# Designing a minibinder against a putative pterin-4-alpha-carbinolamine dehydratase

The target is a putative pterin-4-alpha-carbinolamine dehydratase from Armatimonadota.

Target sequence: MSALPRKKLAEEEISAELRDFEGWAVEDGKLAKEIPFEKYLDGVAFAFEVAKIAEEMDHHPDLMIGYCRVKVAVNTHDVGGISAWDFELARRIDVLRA

Starting binder: DDEEAAERLRELAQRMLEIARRYAEEQGFEFDDEEVLREEEEALEEVLERIRFVPDVDEEVFERLARFVFRVVLFAEYLRDSDGWIRISFPRR

Predicted complex (target, then binder):
Amino acid sequence: MSALPRKKLAEEEISAELRDFEGWAVEDGKLAKEIPFEKYLDGVAFAFEVAKIAEEMDHHPDLMIGYCRVKVAVNTHDVGGISAWDFELARRIDVLRA
Amino acid sequence: DDEEAAERLRELAQRMLEIARRYAEEQGFEFDDEEVLREEEEALEEVLERIRFVPDVDEEVFERLARFVFRVVLFAEYLRDSDGWIRISFPRR
Repeated sequence: MSALPRKKLAEEEISAELRDFEGWAVEDGKLAKEIPFEKYLDGVAFAFEVAKIAEEMDHHPDLMIGYCRVKVAVNTHDVGGISAWDFELARRIDVLRA
Repeated sequence: DDEEAAERLRELAQRMLEIARRYAEEQGFEFDDEEVLREEEEALEEVLERIRFVPDVDEEVFERLARFVFRVVLFAEYLRDSDGWIRISFPRR
């Protein structure tokens, strides 16, 4: 059962959620994180894993690959902002690094 | 078993390389050097070993991801030299 509401979060709600999401911040209306890697191919493999999560959730971030770094930025387009679904994606992405 | 899993990984890498060669031709690149192609295959195999590939993605999604991974592998020096980014594009939801 999808328990997560698909509604735009208020700034106060976003700030509260961010306390538990180290390295994530709001940039240009999106929940974003940049992750460095020691090896280029580790970043490539990580990006592929993020894409797999996005397909499983049917919720796709902007996913950008640089040299030994990956940037993820996501919001919920049909509500015009950041929702609980963006934080769930962020949570699953952080699990890849755990 | 481990040998069967390794053989499957090689088959996936070969599929990705076939897609990558076709993609490169569409973009106007020429691959004249078999050693360069072999180096790209090794990099793709290394990426695939790090990924827990889920077989439930359909063929169209697999092809898009394969083209993306190959682009990123192929242009590693460009990204390093330009301090640039390659973006994965997905439909919005």

All structures and binding effects here are model predictions, not experimental findings.

## Binder helix 3 and its surroundings

V69Q/D83E leaves the binder a weaker predicted binder than the starting design, our first template. The mutations make a hydrophobic position in helix 3 polar and lengthen an acidic loop residue. Neither design can be placed reliably on the target, so contacts cannot explain the difference. The template stays.

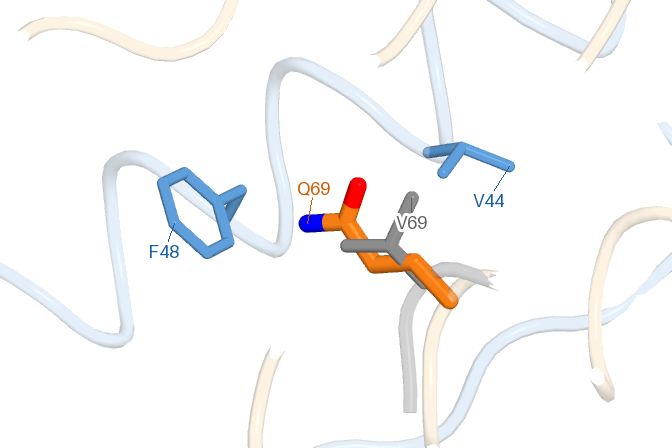
V69Q near target V44 and F48, with the old side chain gray, the new one orange and target residues blue. Only one of the repeated predictions is pictured each time, with dashes for its possible hydrogen bonds; the discussion ignores those that don't recur across predictions.

The F53Y/R93E variant is built from the same template, and is predicted to be neither stronger nor weaker. Adding a hydroxyl at one loop position and reversing the charge at another still leaves the binding mode uncertain. Neither mutation is kept.

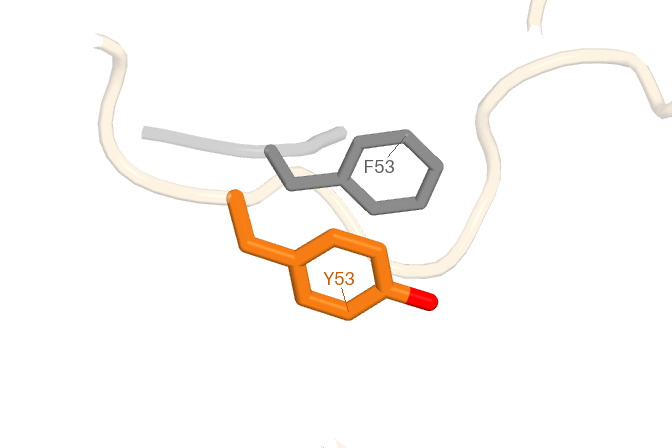
F53Y, with the old binder laid onto the new pose and no target residue close enough to draw.

For V72A/R87K, the predicted binding call is an improvement, and this variant becomes the template. A defined complex now emerges. In helix 3, binder A72 rests against target V44 and makes a backbone hydrogen bond to target Y40. On the binder's strand, K87 lies against target D62 and M64, forming a salt bridge with the aspartate. The smaller alanine may let the helix approach more closely, but the two effects cannot be separated.

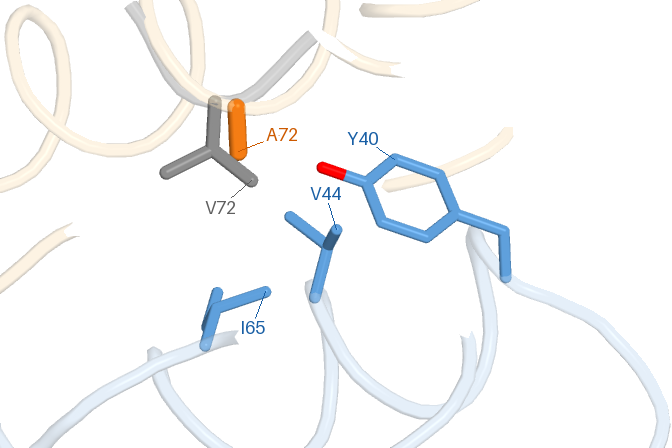
V72A with target Y40, V44 and I65.

If you make V69E in this binder, predicted binding goes down sharply. Binder V69 touches target V44 and F48, whereas with glutamate the model can no longer settle on a complex. The likely reason is the cost of burying a charge against hydrophobic side chains. Valine stays.

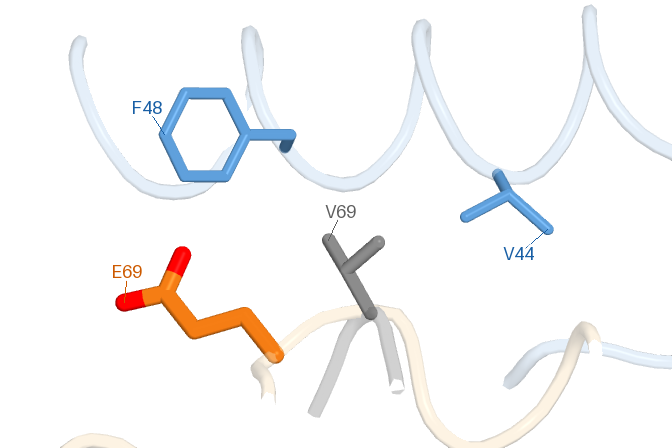
V69E with target V44 and F48.

E40Q/A76Q/R80K gives a stronger predicted binder and becomes the template. Binder A76 touches only target Y40, while the longer glutamine also reaches target Y67. Binder position 80 meets that same Y67 as either arginine or lysine, and position 40 makes no lasting contact in either form. Target V44 gains binder F68 as a partner and loses V69. Bridging the tyrosines plausibly helps, though Q76 is not tested alone.

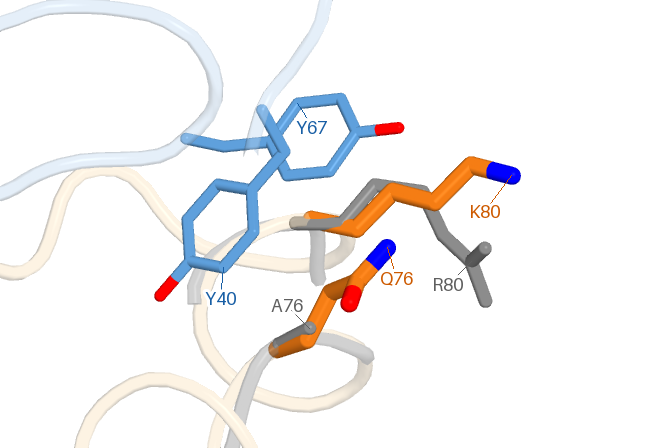
A76Q and R80K with target Y40 and Y67.

The A43G/R52N/F68R variant is predicted to be far weaker than the template and is dropped. Binder F68 fills a hydrophobic patch of target V44, A47 and I65, which arginine fails to engage. Binder N52 lacks the backbone hydrogen bond that R52 makes to target E49, and glycine gives up the faint contact of binder A43 with target L41. A charge in the patch is a likely cost, but glycine may also destabilize helix 2.

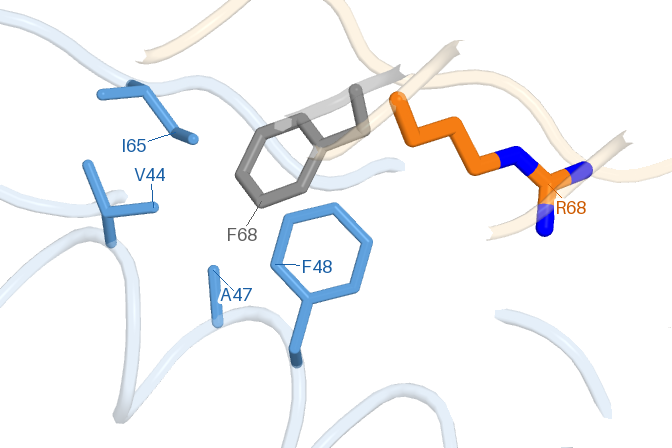
F68R with target V44, A47, F48 and I65.

## Binder helix 2 and the neighbouring strand

For E46W, the call is unchanged predicted binding, so the template stays. Binder E46, in helix 2, touches target L41. Tryptophan also reaches target K39 and D42 and hydrogen-bonds to the latter. However, binder V47 and R50 both lose contact with target L41, so the large ring may simply trade one set of contacts for another.

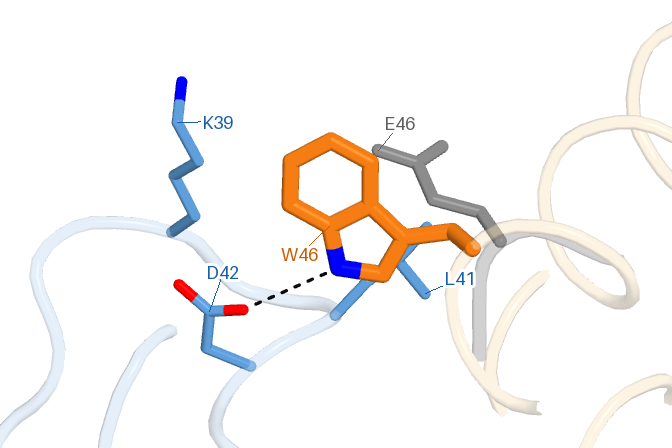
E46W with target K39, L41 and D42.

Make R64Q/L79F/I88Y, and predicted binding goes down. Binder L79, in helix 3, nestles against target Y40, G66 and Y67, and phenylalanine keeps none of these contacts. On the strand, binder Y88 preserves the backbone pairing with target L63 and newly reaches target A51. Binder position 64 stays uninvolved. The loss at 79 may outweigh the gain at 88, particularly as binder F68, A72 and K80 also shed contacts. The variant is set aside.

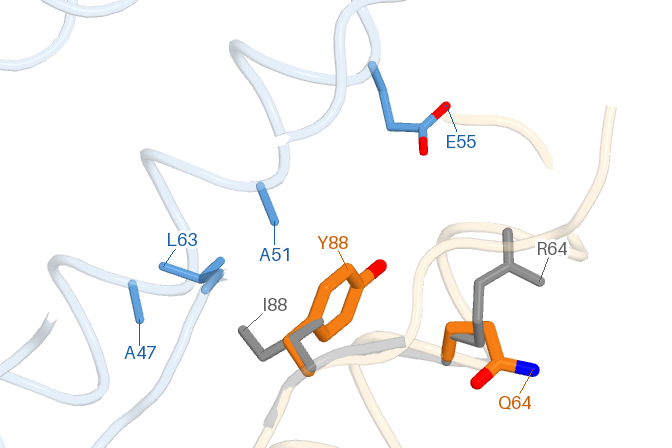
I88Y and R64Q with target A47, A51, E55 and L63.

E46D leaves an equally good predicted binder and is not adopted. The shorter acid still touches target L41, although binder I51 loses target A45. Since glutamate, aspartate and tryptophan perform alike, binder position 46 appears tolerant of both size and charge.

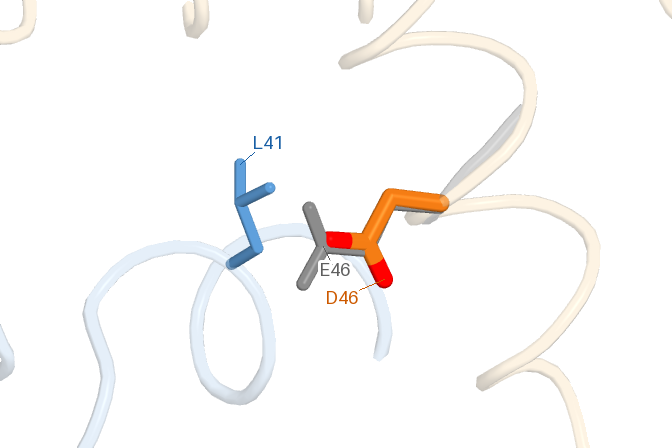
E46D with target L41.

Built from the template, I51V/V69L is predicted to be neither stronger nor weaker. At the end of helix 2, valine keeps the contacts of binder I51 with target A45, F48 and E49. Binder L69 loses valine's hold on target F48 and only grazes target V44, while binder M16 picks up that phenylalanine. The mutations could be individually neutral or could cancel. The template is unchanged.

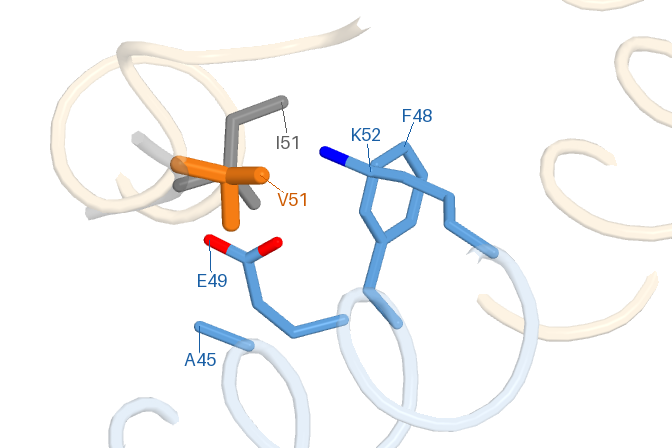
I51V with target A45, F48, E49 and K52.

The call for V47W is weakened predicted binding. Binder V47 sits among target L41, V44 and A45, and tryptophan exchanges the leucine contact for one with target F48. Binder I51 and R52 lose their interactions with target E49, and binder F68 loses target V44. The ring probably crowds the helices, and a new salt bridge from binder R64 to target E55 does not compensate. Valine remains.

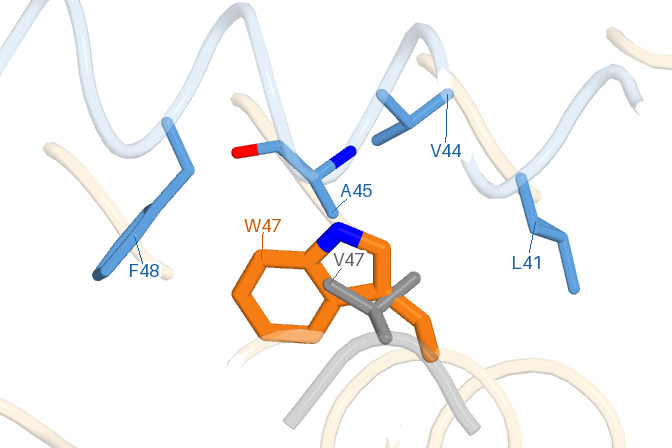
V47W with target L41, V44, A45 and F48.

If you make E46T/V47A, predicted binding falls steeply, and the variant is discarded. Binder T46 no longer holds target L41, and binder A47 merely brushes it, giving up target V44 and A45. Binder R50 also loses target D42 and A45. Given the tolerance seen at 46, an underfilled site at 47 is the likelier cause, though threonine's poor helix propensity may contribute.

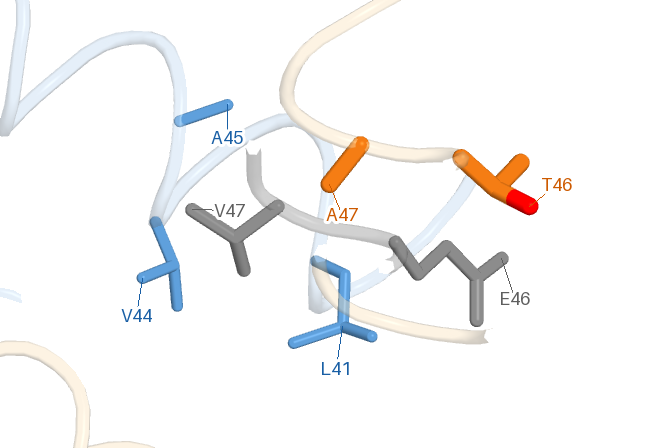
V47A and E46T with target L41, V44 and A45.

## Around target F48 and I65

F68L/K80E leaves the binder a stronger predicted binder, and both mutations enter the template. Binder L68 retains target V44 and I65 while exchanging target A47 for F48. Binder position 80 still meets target Y67 despite the charge reversal. Leucine may fit beside the target's phenylalanine better than another aromatic ring does, but either mutation could supply the gain.

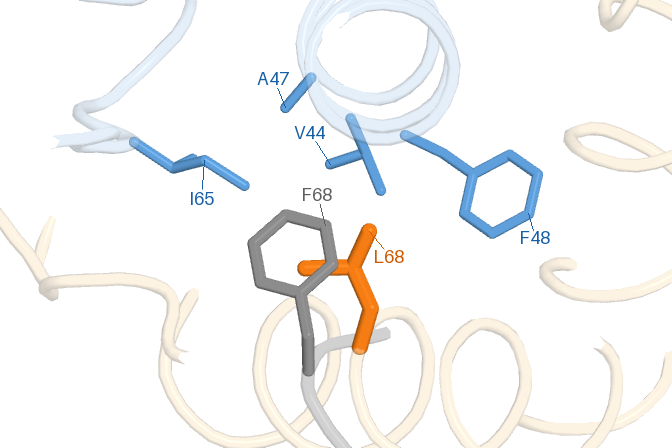
F68L with target V44, A47, F48 and I65.

The F53Q/I86W variant is predicted to be much weaker than this template and is not kept. Binder F53 only skims target E49 and K52, and glutamine loses even that. Binder W86, like isoleucine, touches target I65 and pairs with its backbone. Elsewhere, binder I51, R52 and A72 lose contacts while L65, V69 and D83 gain them. The local changes do not readily explain so large a drop.

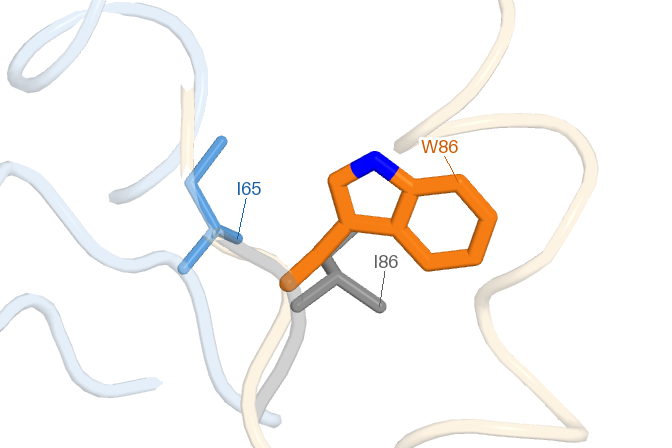
I86W with target I65.

For I51V alone, the predicted call is improved binding, making this the template. Valine again keeps target A45, F48 and E49. Binder M16 and V47 now reach target F48, and V47 regains target V44, although binder R52 and A72 each lose a contact. Removing one carbon may let neighbours close around the phenylalanine. The earlier neutral result could reflect an offsetting V69L or the different template.

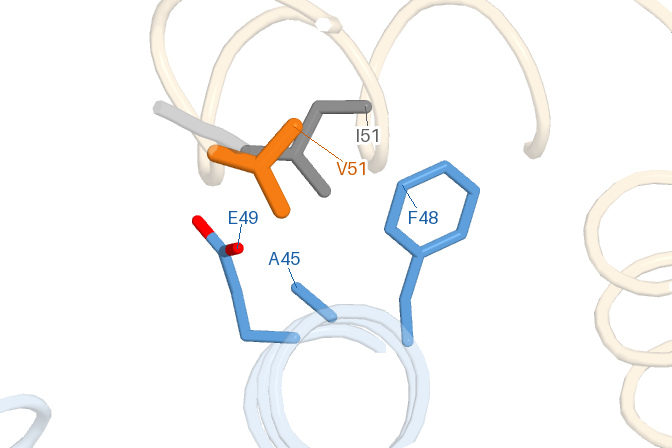
I51V with target A45, F48 and E49.

Make A43E/L68I/D83G, and predicted binding drops sharply. Binder L68 holds target F48 and I65, whereas isoleucine makes only glancing contact with target A51 and I65. Binder G83 keeps a backbone hydrogen bond to target R69 but cannot form aspartate's salt bridge. Binder E43 touches target L41 less than alanine does, and binder M16 and V47 lose target F48. Any of the three mutations could contribute, and none is kept.

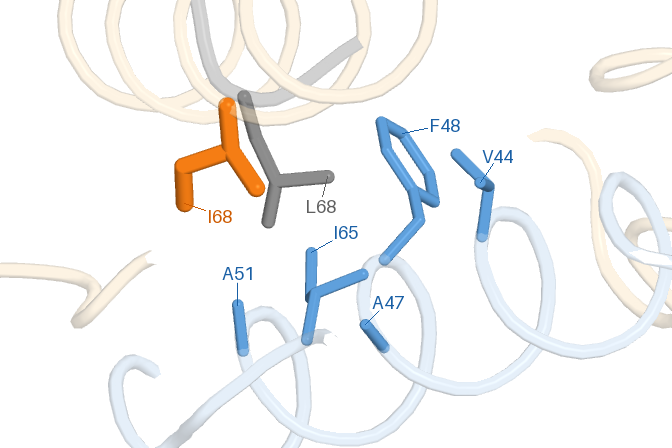
L68I with target V44, A47, F48, A51 and I65.

## Beside target Y67 and V44

E80K/S89D yields a weaker predicted binder, so the template stands. Binder position 80 touches target Y67 with either charge, and loop position 89 makes no persistent contact before or after. Binder L68 does lose target F48. The result is consistent with a preference for glutamate over lysine at 80, but neither direction of that swap is tested alone.

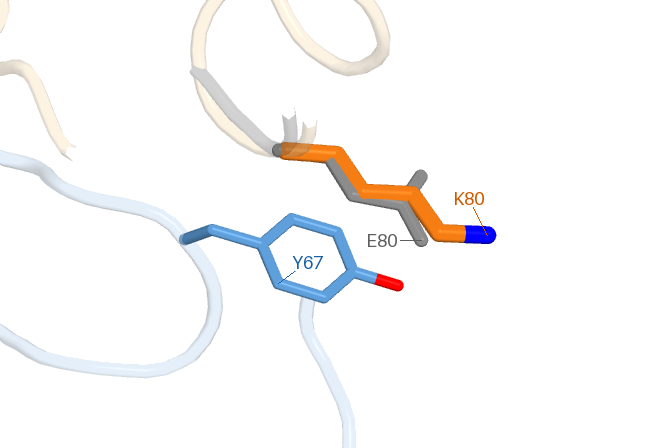
E80K with target Y67.

The V47I variant is predicted to be weaker than the template and is dropped. Both side chains touch target V44, A45 and F48, so the contacts do not explain the loss. Together with the tryptophan and alanine variants, it suggests a site closely fitted to valine.

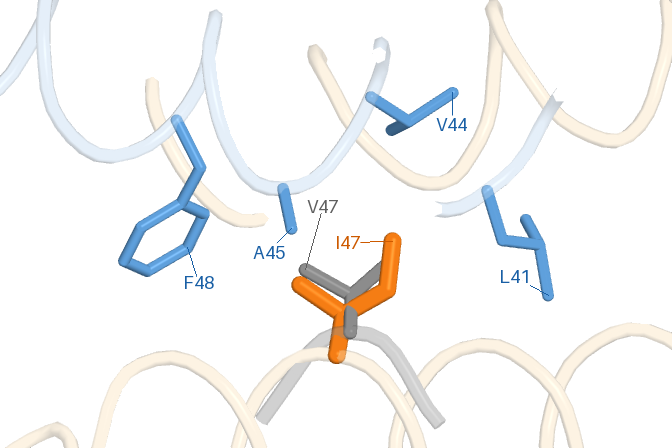
V47I with target L41, V44, A45 and F48.

## The assembled interface

The best design carries E40Q/I51V/F68L/V72A/A76Q/R80E/R87K. It has a confidently modelled interface and is predicted to bind far better than the start.

Final binder: DDEEAAERLRELAQRMLEIARRYAEEQGFEFDDEEVLREQEEALEEVLERVRFVPDVDEEVFERLARLVFRAVLFQEYLEDSDGWIKISFPRR

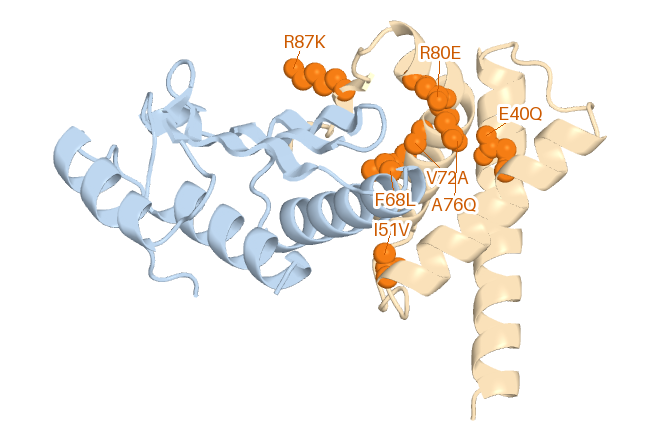
The final complex, with the target pale blue, the binder pale orange and side chains that differ from the start as orange spheres.

The predictions favor closely fitted hydrophobic side chains on the target's helical face. Target F48 is the hub, surrounded by binder M16, V47, V51, L65, L68 and V69. Valine suits binder positions 47, 51 and 69, leucine suits 68, and a small alanine at 72 sits against target V44. Nearby, binder Q76 and L79 span target Y40 and Y67.

The favored design also pairs the backbones of binder I86 and I88 with target I65 and L63, flanked by broad contacts from binder W85 and F90, which are never varied. Salt bridges join binder R50, R64, D83 and K87 to target D42, E55, R69 and D62, respectively.

Binder position 46 offers some freedom. The predictions argue against a charge at binder position 69 or a larger residue at 47. With less certainty, because these mutations come in groups, they also disfavor alanine at 47, arginine or isoleucine at 68, phenylalanine at 79 and tryptophan at 86.